User: The target is large ribosomal subunit protein uL13: MTKTTQAPEIKNYVIDASGRTLGRVASEAASVLLGKKSTSFVKYRLLPVRVTIENAQKLWLSERRIKGKDYTHYTGYPGGLRTTSMSDLIEKKGISEVIRRAVDGMLPRNKLRNERMKRLTITD

The starting nanobody is: EVQLVESGGGVVQPGGSLRLSCAASGFTFKYSSMSWVRQAPGKGPEWVSSINANGAYIMYADSVKGRFTISRDNSKNTLYLQMNSLRPEDTALYYCAKDLMKDGPFDRSSQGTLVTVSS

In silico complex, binder last:
Amino acid sequence: MTKTTQAPEIKNYVIDASGRTLGRVASEAASVLLGKKSTSFVKYRLLPVRVTIENAQKLWLSERRIKGKDYTHYTGYPGGLRTTSMSDLIEKKGISEVIRRAVDGMLPRNKLRNERMKRLTITD
Amino acid sequence: EVQLVESGGGVVQPGGSLRLSCAASGFTFKYSSMSWVRQAPGKGPEWVSSINANGAYIMYADSVKGRFTISRDNSKNTLYLQMNSLRPEDTALYYCAKDLMKDGPFDRSSQGTLVTVSS
Repeated sequence: MTKTTQAPEIKNYVIDASGRTLGRVASEAASVLLGKKSTSFVKYRLLPVRVTIENAQKLWLSERRIKGKDYTHYTGYPGGLRTTSMSDLIEKKGISEVIRRAVDGMLPRNKLRNERMKRLTITD
Repeated sequence: EVQLVESGGGVVQPGGSLRLSCAASGFTFKYSSMSWVRQAPGKGPEWVSSINANGAYIMYADSVKGRFTISRDNSKNTLYLQMNSLRPEDTALYYCAKDLMKDGPFDRSSQGTLVTVSS
């Protein structure tokens, strides 16, 4: 009597962040969200996948990397280029937000970007 | 400038224990992963143990697992290595390293502390 009649089951991929660099973890997560782990790559479709990144607190980050990375955005206001340091981001929002921004930066800028980011869960 | 000062080395009999300390200054210690590396006379450097910045991830070389314990106190900017059940093959110059995990290059920037295990 158990039959899925509306949507296929969403496959959850688990990525362990323990001892890994930010770039490698984020790249793997982005690849899964885009379907590169399957036999087909579908850039313009939202696949039935979900990604959980575990052990975010165990991510390897160096002091040089943390002090050397800034996040910039332009406010559209004269003199409005703003920067947030990685150290400030970690202190205010945690390592999970650093990982989230790295994954977000690796996704195509299209209408699916926000929905793909909702498929990403990051736990400590 | 980055400074790492090791202490706690000495001469000890097999089966004994020592606790090494590494006092850090000149950088934000709590953002740095830290490692212990040792170098025996006439040999190249050998990675011993690593701990990430908040202490949540720890690794040991197979040769020291179960005998050595790495820890850190971020409020004191100090890294520790508790060495138990010491063996003659643990005789080496021990030093700490900033921002190094197992796979990183081994650049020694400190004097180290000598551990001699002999009967």

Where do they meet?

Advisor: The modelled site centres on the target loop from Gln57 to Arg65, flanked by a loop around Gly19 and by helical residues such as Ser87. Binder Tyr31, Thr28, Lys98 and Asp99 gather around target Glu63, binder Ser33 and Met101 rest against target Trp60, and binder Asn52 and Asn54 hydrogen-bond to target Gln57. Numbering is sequential along each chain, not an antibody scheme. Every structure and outcome here is computed, with nothing measured in a lab.

User: What does S32H do in the first round?

Advisor: It gives a predicted loss. Binder Ser32 only grazes target Glu63, and the histidine variant has no reliable modelled placement, so contacts cannot explain the result.

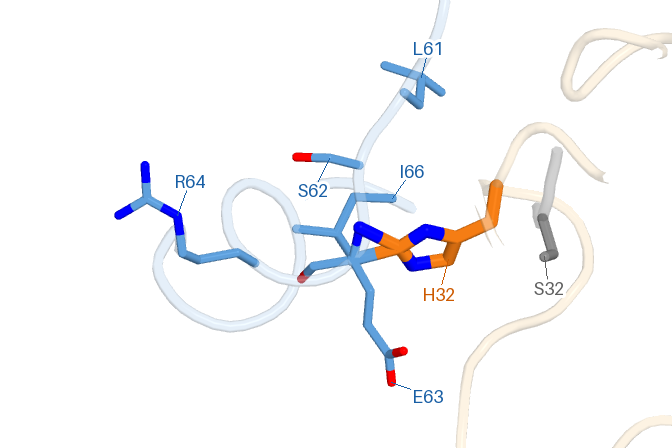
S32H near target Leu61 to Arg64 and Ile66, with the old side chain gray, the new one orange and target residues blue. Dashes in these pictures mark polar contacts in a single prediction; the description keeps to bonds found in a majority of the models.

User: And G104E?

Advisor: Predicted affinity increases, and this becomes the parent sequence on which further mutations build. Neither glycine nor glutamate holds a steady target contact here, leaving the gain unexplained.

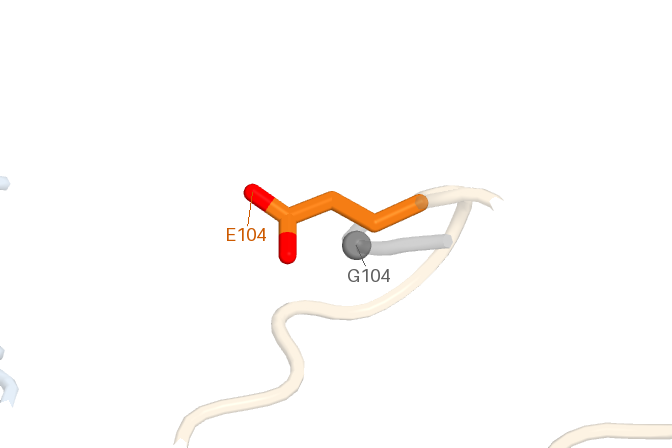
G104E, with no target residue close enough to draw.

User: How does D99Y fare?

Advisor: It is far less likely to bind, by the model. Binder Asp99 lies against target Ser62 and hydrogen-bonds to the Glu63 backbone, despite their like charges. The tyrosine variant cannot be placed with confidence; perhaps the ring is too bulky. Asp99 stays.

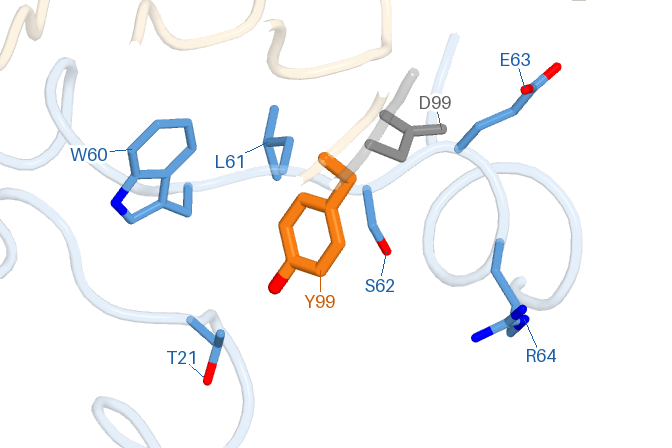
D99Y beside target Thr21 and Trp60 to Arg64.

User: What about Y57M?

Advisor: It underperforms in silico. Binder Tyr57 covers target Ser18, Gly19 and Lys58, spanning both loops. Methionine yields no dependable pose, so a need for the flat ring is only an inference.

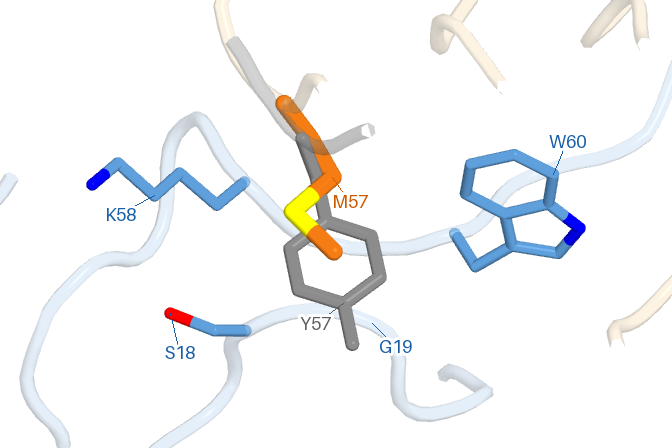
Y57M with target Ser18, Gly19, Lys58 and Trp60.

User: What happens with M101Y?

Advisor: Predicted affinity is about level, and methionine stays. Both side chains touch target Thr21 and Trp60. Tyrosine adds a hydrogen bond to the target Gly19 backbone, and binder Ser33 gains one to Trp60, without a net benefit.

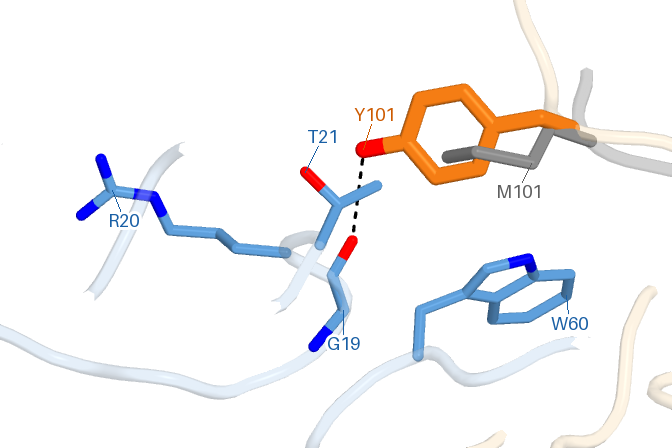
M101Y with target Gly19, Arg20, Thr21 and Trp60.

User: And A53F?

Advisor: The modelled interaction gets stronger, so Phe53 joins the parent sequence. Alanine has no steady contact, whereas phenylalanine reaches target Leu61, Ile66 and Ile95. Covering this hydrophobic patch with a large nonpolar ring probably accounts for the gain.

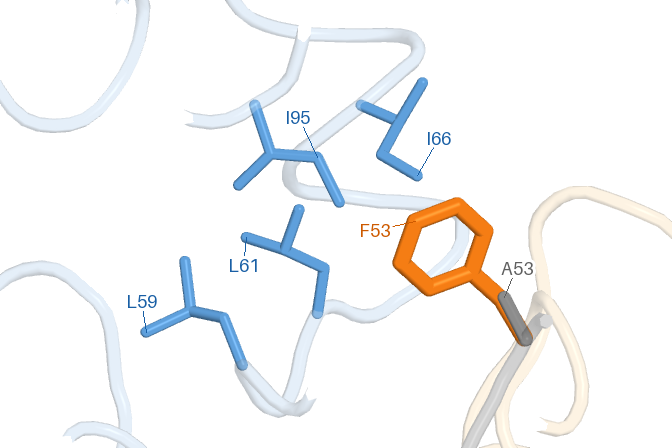
A53F with target Leu59, Leu61, Ile66 and Ile95.

User: What does Y57K do?

Advisor: It brings a large predicted loss. Lysine keeps tyrosine's partners, hydrogen-bonds to target Ser18 and touches target Trp60, as binder Met59 now does too. Those additions do not explain a loss. Positive charge beside target Lys58 may cost something, and together with Y57M this suggests the ring matters.

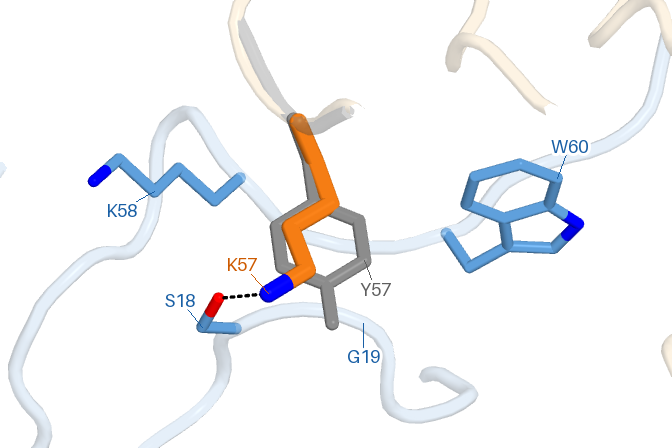
Y57K with target Ser18, Gly19, Lys58 and Trp60.

User: How about T28K?

Advisor: Predicted affinity decreases. Binder Thr28 sits against target Glu63 and hydrogen-bonds to it through its own backbone, while lysine hardly reaches that residue. The opposite charges form no salt bridge, and the missing bond may be the cost.

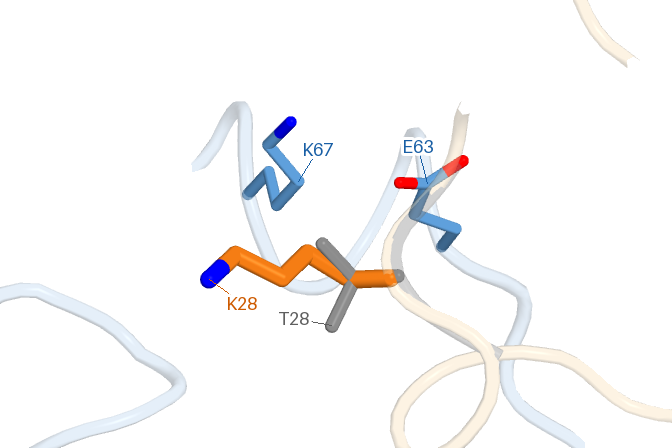
T28K near target Glu63 and Lys67.

User: And S32R?

Advisor: The modelled interaction gets weaker. Unlike serine, arginine forms a salt bridge with target Glu63, but binder Thr28 and Tyr31 lose their backbone hydrogen bonds to that residue, and binder Phe27 loses its contact. The long side chain seems to displace its neighbours, and new contacts, such as Tyr31 with target Ile90, do not compensate.

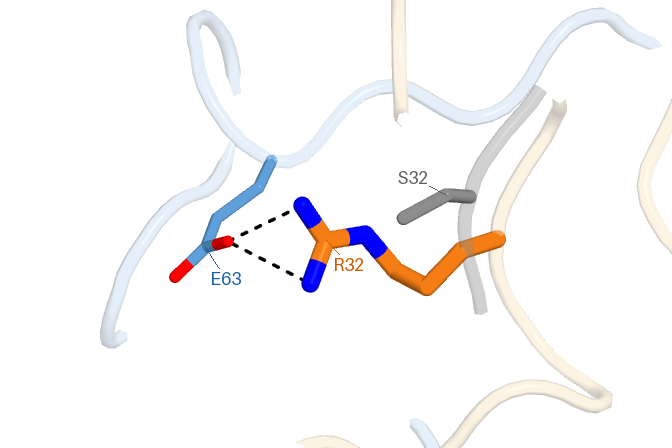
S32R beside target Glu63.

User: What does S32H do in the current parent sequence?

Advisor: It again underperforms in silico. Histidine presses on target Glu63, binder Tyr31 gains hydrogen bonds to target Ser87 and Glu91, and binder Ser33 gains one to target Leu61. However, the same Phe27, Thr28 and Tyr31 interactions disappear as with arginine, suggesting similar crowding.

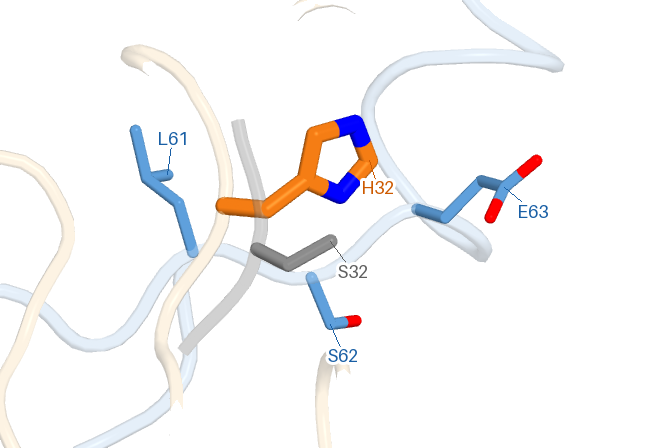
S32H with target Leu61, Ser62 and Glu63.

User: What about T28W?

Advisor: It is about as likely to bind, by the model, and is not kept. Tryptophan preserves the backbone bond to target Glu63 and reaches target Lys67. Binder Lys30 and Tyr31 gain polar links to target Glu91, while Tyr31 and Phe53 give up some packing, plausibly an even trade.

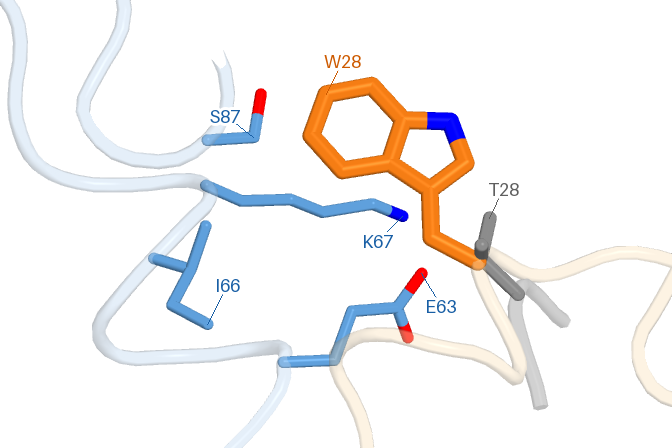
T28W with target Glu63, Ile66, Lys67 and Ser87.

User: And T28S?

Advisor: Predicted affinity holds steady, so Thr28 remains. Serine keeps the backbone bond to target Glu63 and adds a hydrogen bond to target Lys67. In this parent sequence, that backbone bond appears to matter more than side-chain size at position 28.

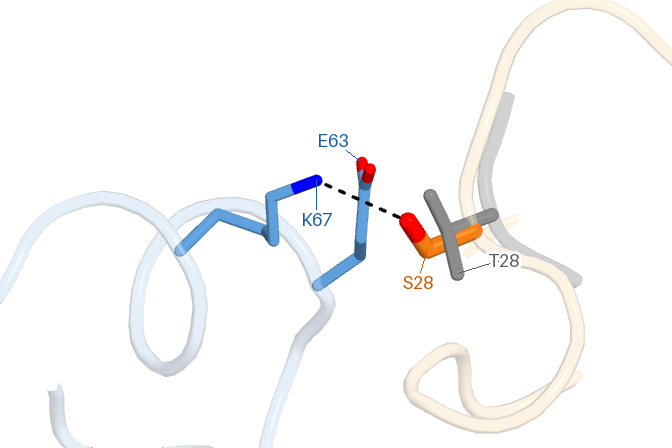
T28S near target Glu63 and Lys67.

User: What does P105E do?

Advisor: The modelled interaction is essentially unchanged, and proline stays. Neither residue has a lasting contact with the target, which fits a neutral result.

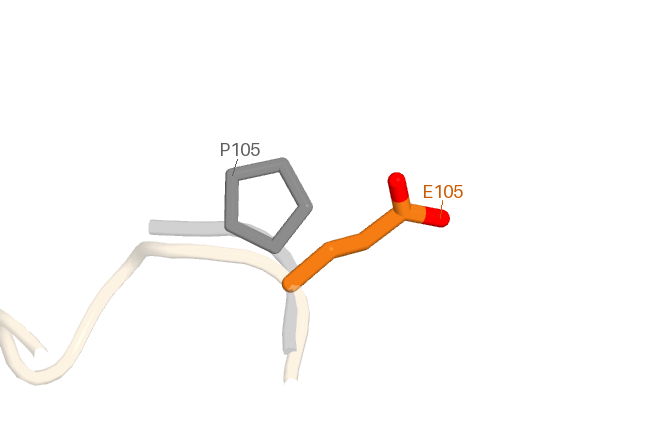
P105E, with no target residue close enough to draw.

User: How does S32L fare?

Advisor: Predicted affinity decreases sharply. Leucine leans on target Glu63, which serine only brushes, and the Phe27 contact and the Thr28 and Tyr31 backbone bonds on the binder are lost again. A nonpolar branch beside a carboxylate probably offers little in return.

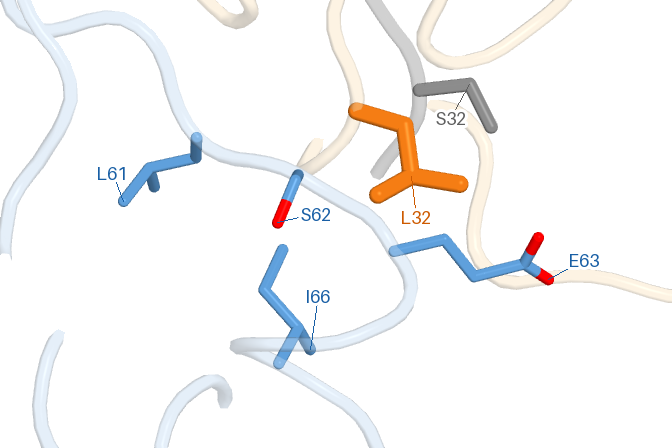
S32L with target Leu61, Ser62, Glu63 and Ile66.

User: And Y31V?

Advisor: This is a predicted gain, and it is carried forward. Valine retains contact with target Glu63, Ile66 and Ser87, but gives up Lys67 and the backbone bond to Glu63. Binder Phe27's contact and Thr28's bond with Glu63 also go, as does Phe53's contact with Ile66.

In exchange, binder Ser33 pairs backbones with target Leu61, binder Lys30 forms a salt bridge with target Glu91, and binder Asp99 meets Glu63. The smaller residue may let the loop settle differently, so losing those Glu63 bonds cannot alone explain the earlier losses.

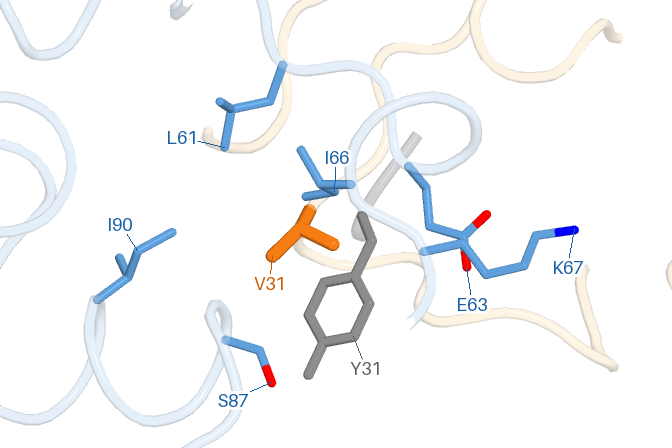
Y31V with target Leu61, Glu63, Ile66, Lys67, Ser87 and Ile90.

User: What about S32N?

Advisor: It outperforms the parent sequence in silico and replaces it. Where serine skims target Leu61 and Glu63, asparagine rests on Ser62 and hydrogen-bonds to both the backbone and side chain of Glu63. Binder Asp99 gains hydrogen bonds to target Trp60 and Ser62, and binder Val31 trades target Ile66 for Met86, though the Lys30 salt bridge goes.

A compact amide seems to suit this polar spot. Histidine, arginine and leucine appear only alongside Tyr31, however, so the benefit may depend on Val31.

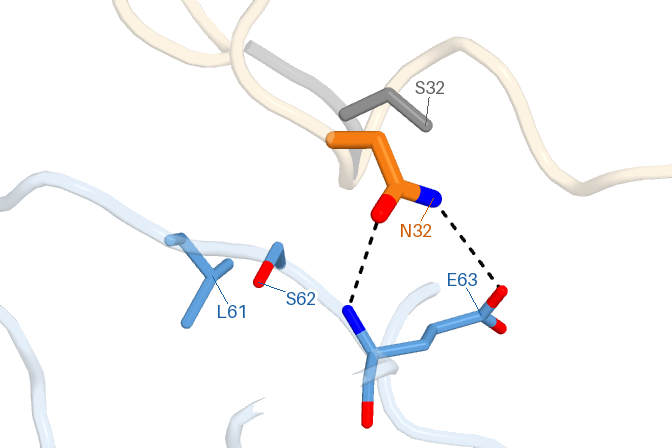
S32N with target Leu61, Ser62 and Glu63.

User: What does M101Y do in this parent sequence?

Advisor: It is less likely to bind, by the model. Binder Met101 now touches target Arg65 as well as Thr21 and Trp60. Tyrosine again bonds to the target Gly19 backbone but misses Arg65, which may be why a previously neutral mutation now has a cost.

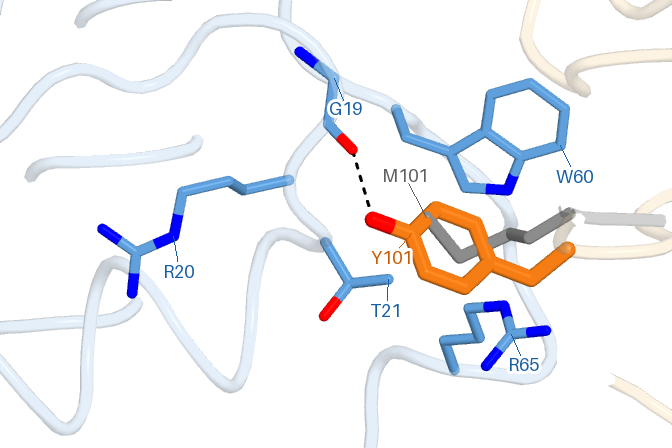
M101Y with target Gly19, Arg20, Thr21, Trp60 and Arg65.

User: Which variant ranks highest overall?

Advisor: The one carrying Y31V, S32N, A53F and G104E: EVQLVESGGGVVQPGGSLRLSCAASGFTFKVNSMSWVRQAPGKGPEWVSSINFNGAYIMYADSVKGRFTISRDNSKNTLYLQMNSLRPEDTALYYCAKDLMKDEPFDRSSQGTLVTVSS

By the model, it is far more likely to bind than the start, and its interface is predicted with confidence.

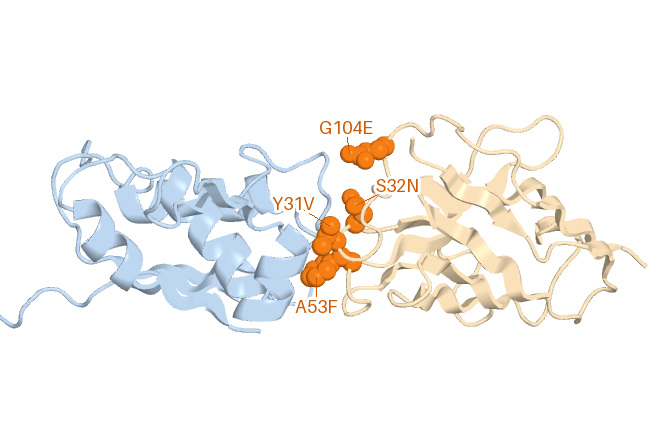
The whole final complex, with the target pale blue, the binder pale orange and side chains that differ from the start as orange spheres.

User: What does this target want from a binder?

Advisor: The predictions favor hydrogen bonds along the target's Gln57 to Arg65 loop, supplied by short polar binder residues: Asn32, Ser33, Asn52, Asn54 and Asp99. Acidic side chains suit target Arg64 and Arg65, which form salt bridges with binder Asp99 and Glu104 in the final model, although Glu104 shows none in its own round.

Around that core, they favor an aromatic ring at binder position 53 against target Leu61 and Ile95, tyrosine at 57 across Ser18, Gly19 and Lys58, a compact hydrophobic residue at 31 near Met86 and Ser87, and flexible methionine at 101 against Thr21, Trp60 and Arg65.

They disfavor tyrosine at binder position 99, lysine or methionine at 57, lysine at 28 and, at least beside Tyr31, leucine, histidine or arginine at 32. An added contact is best judged together with what its neighbours lose.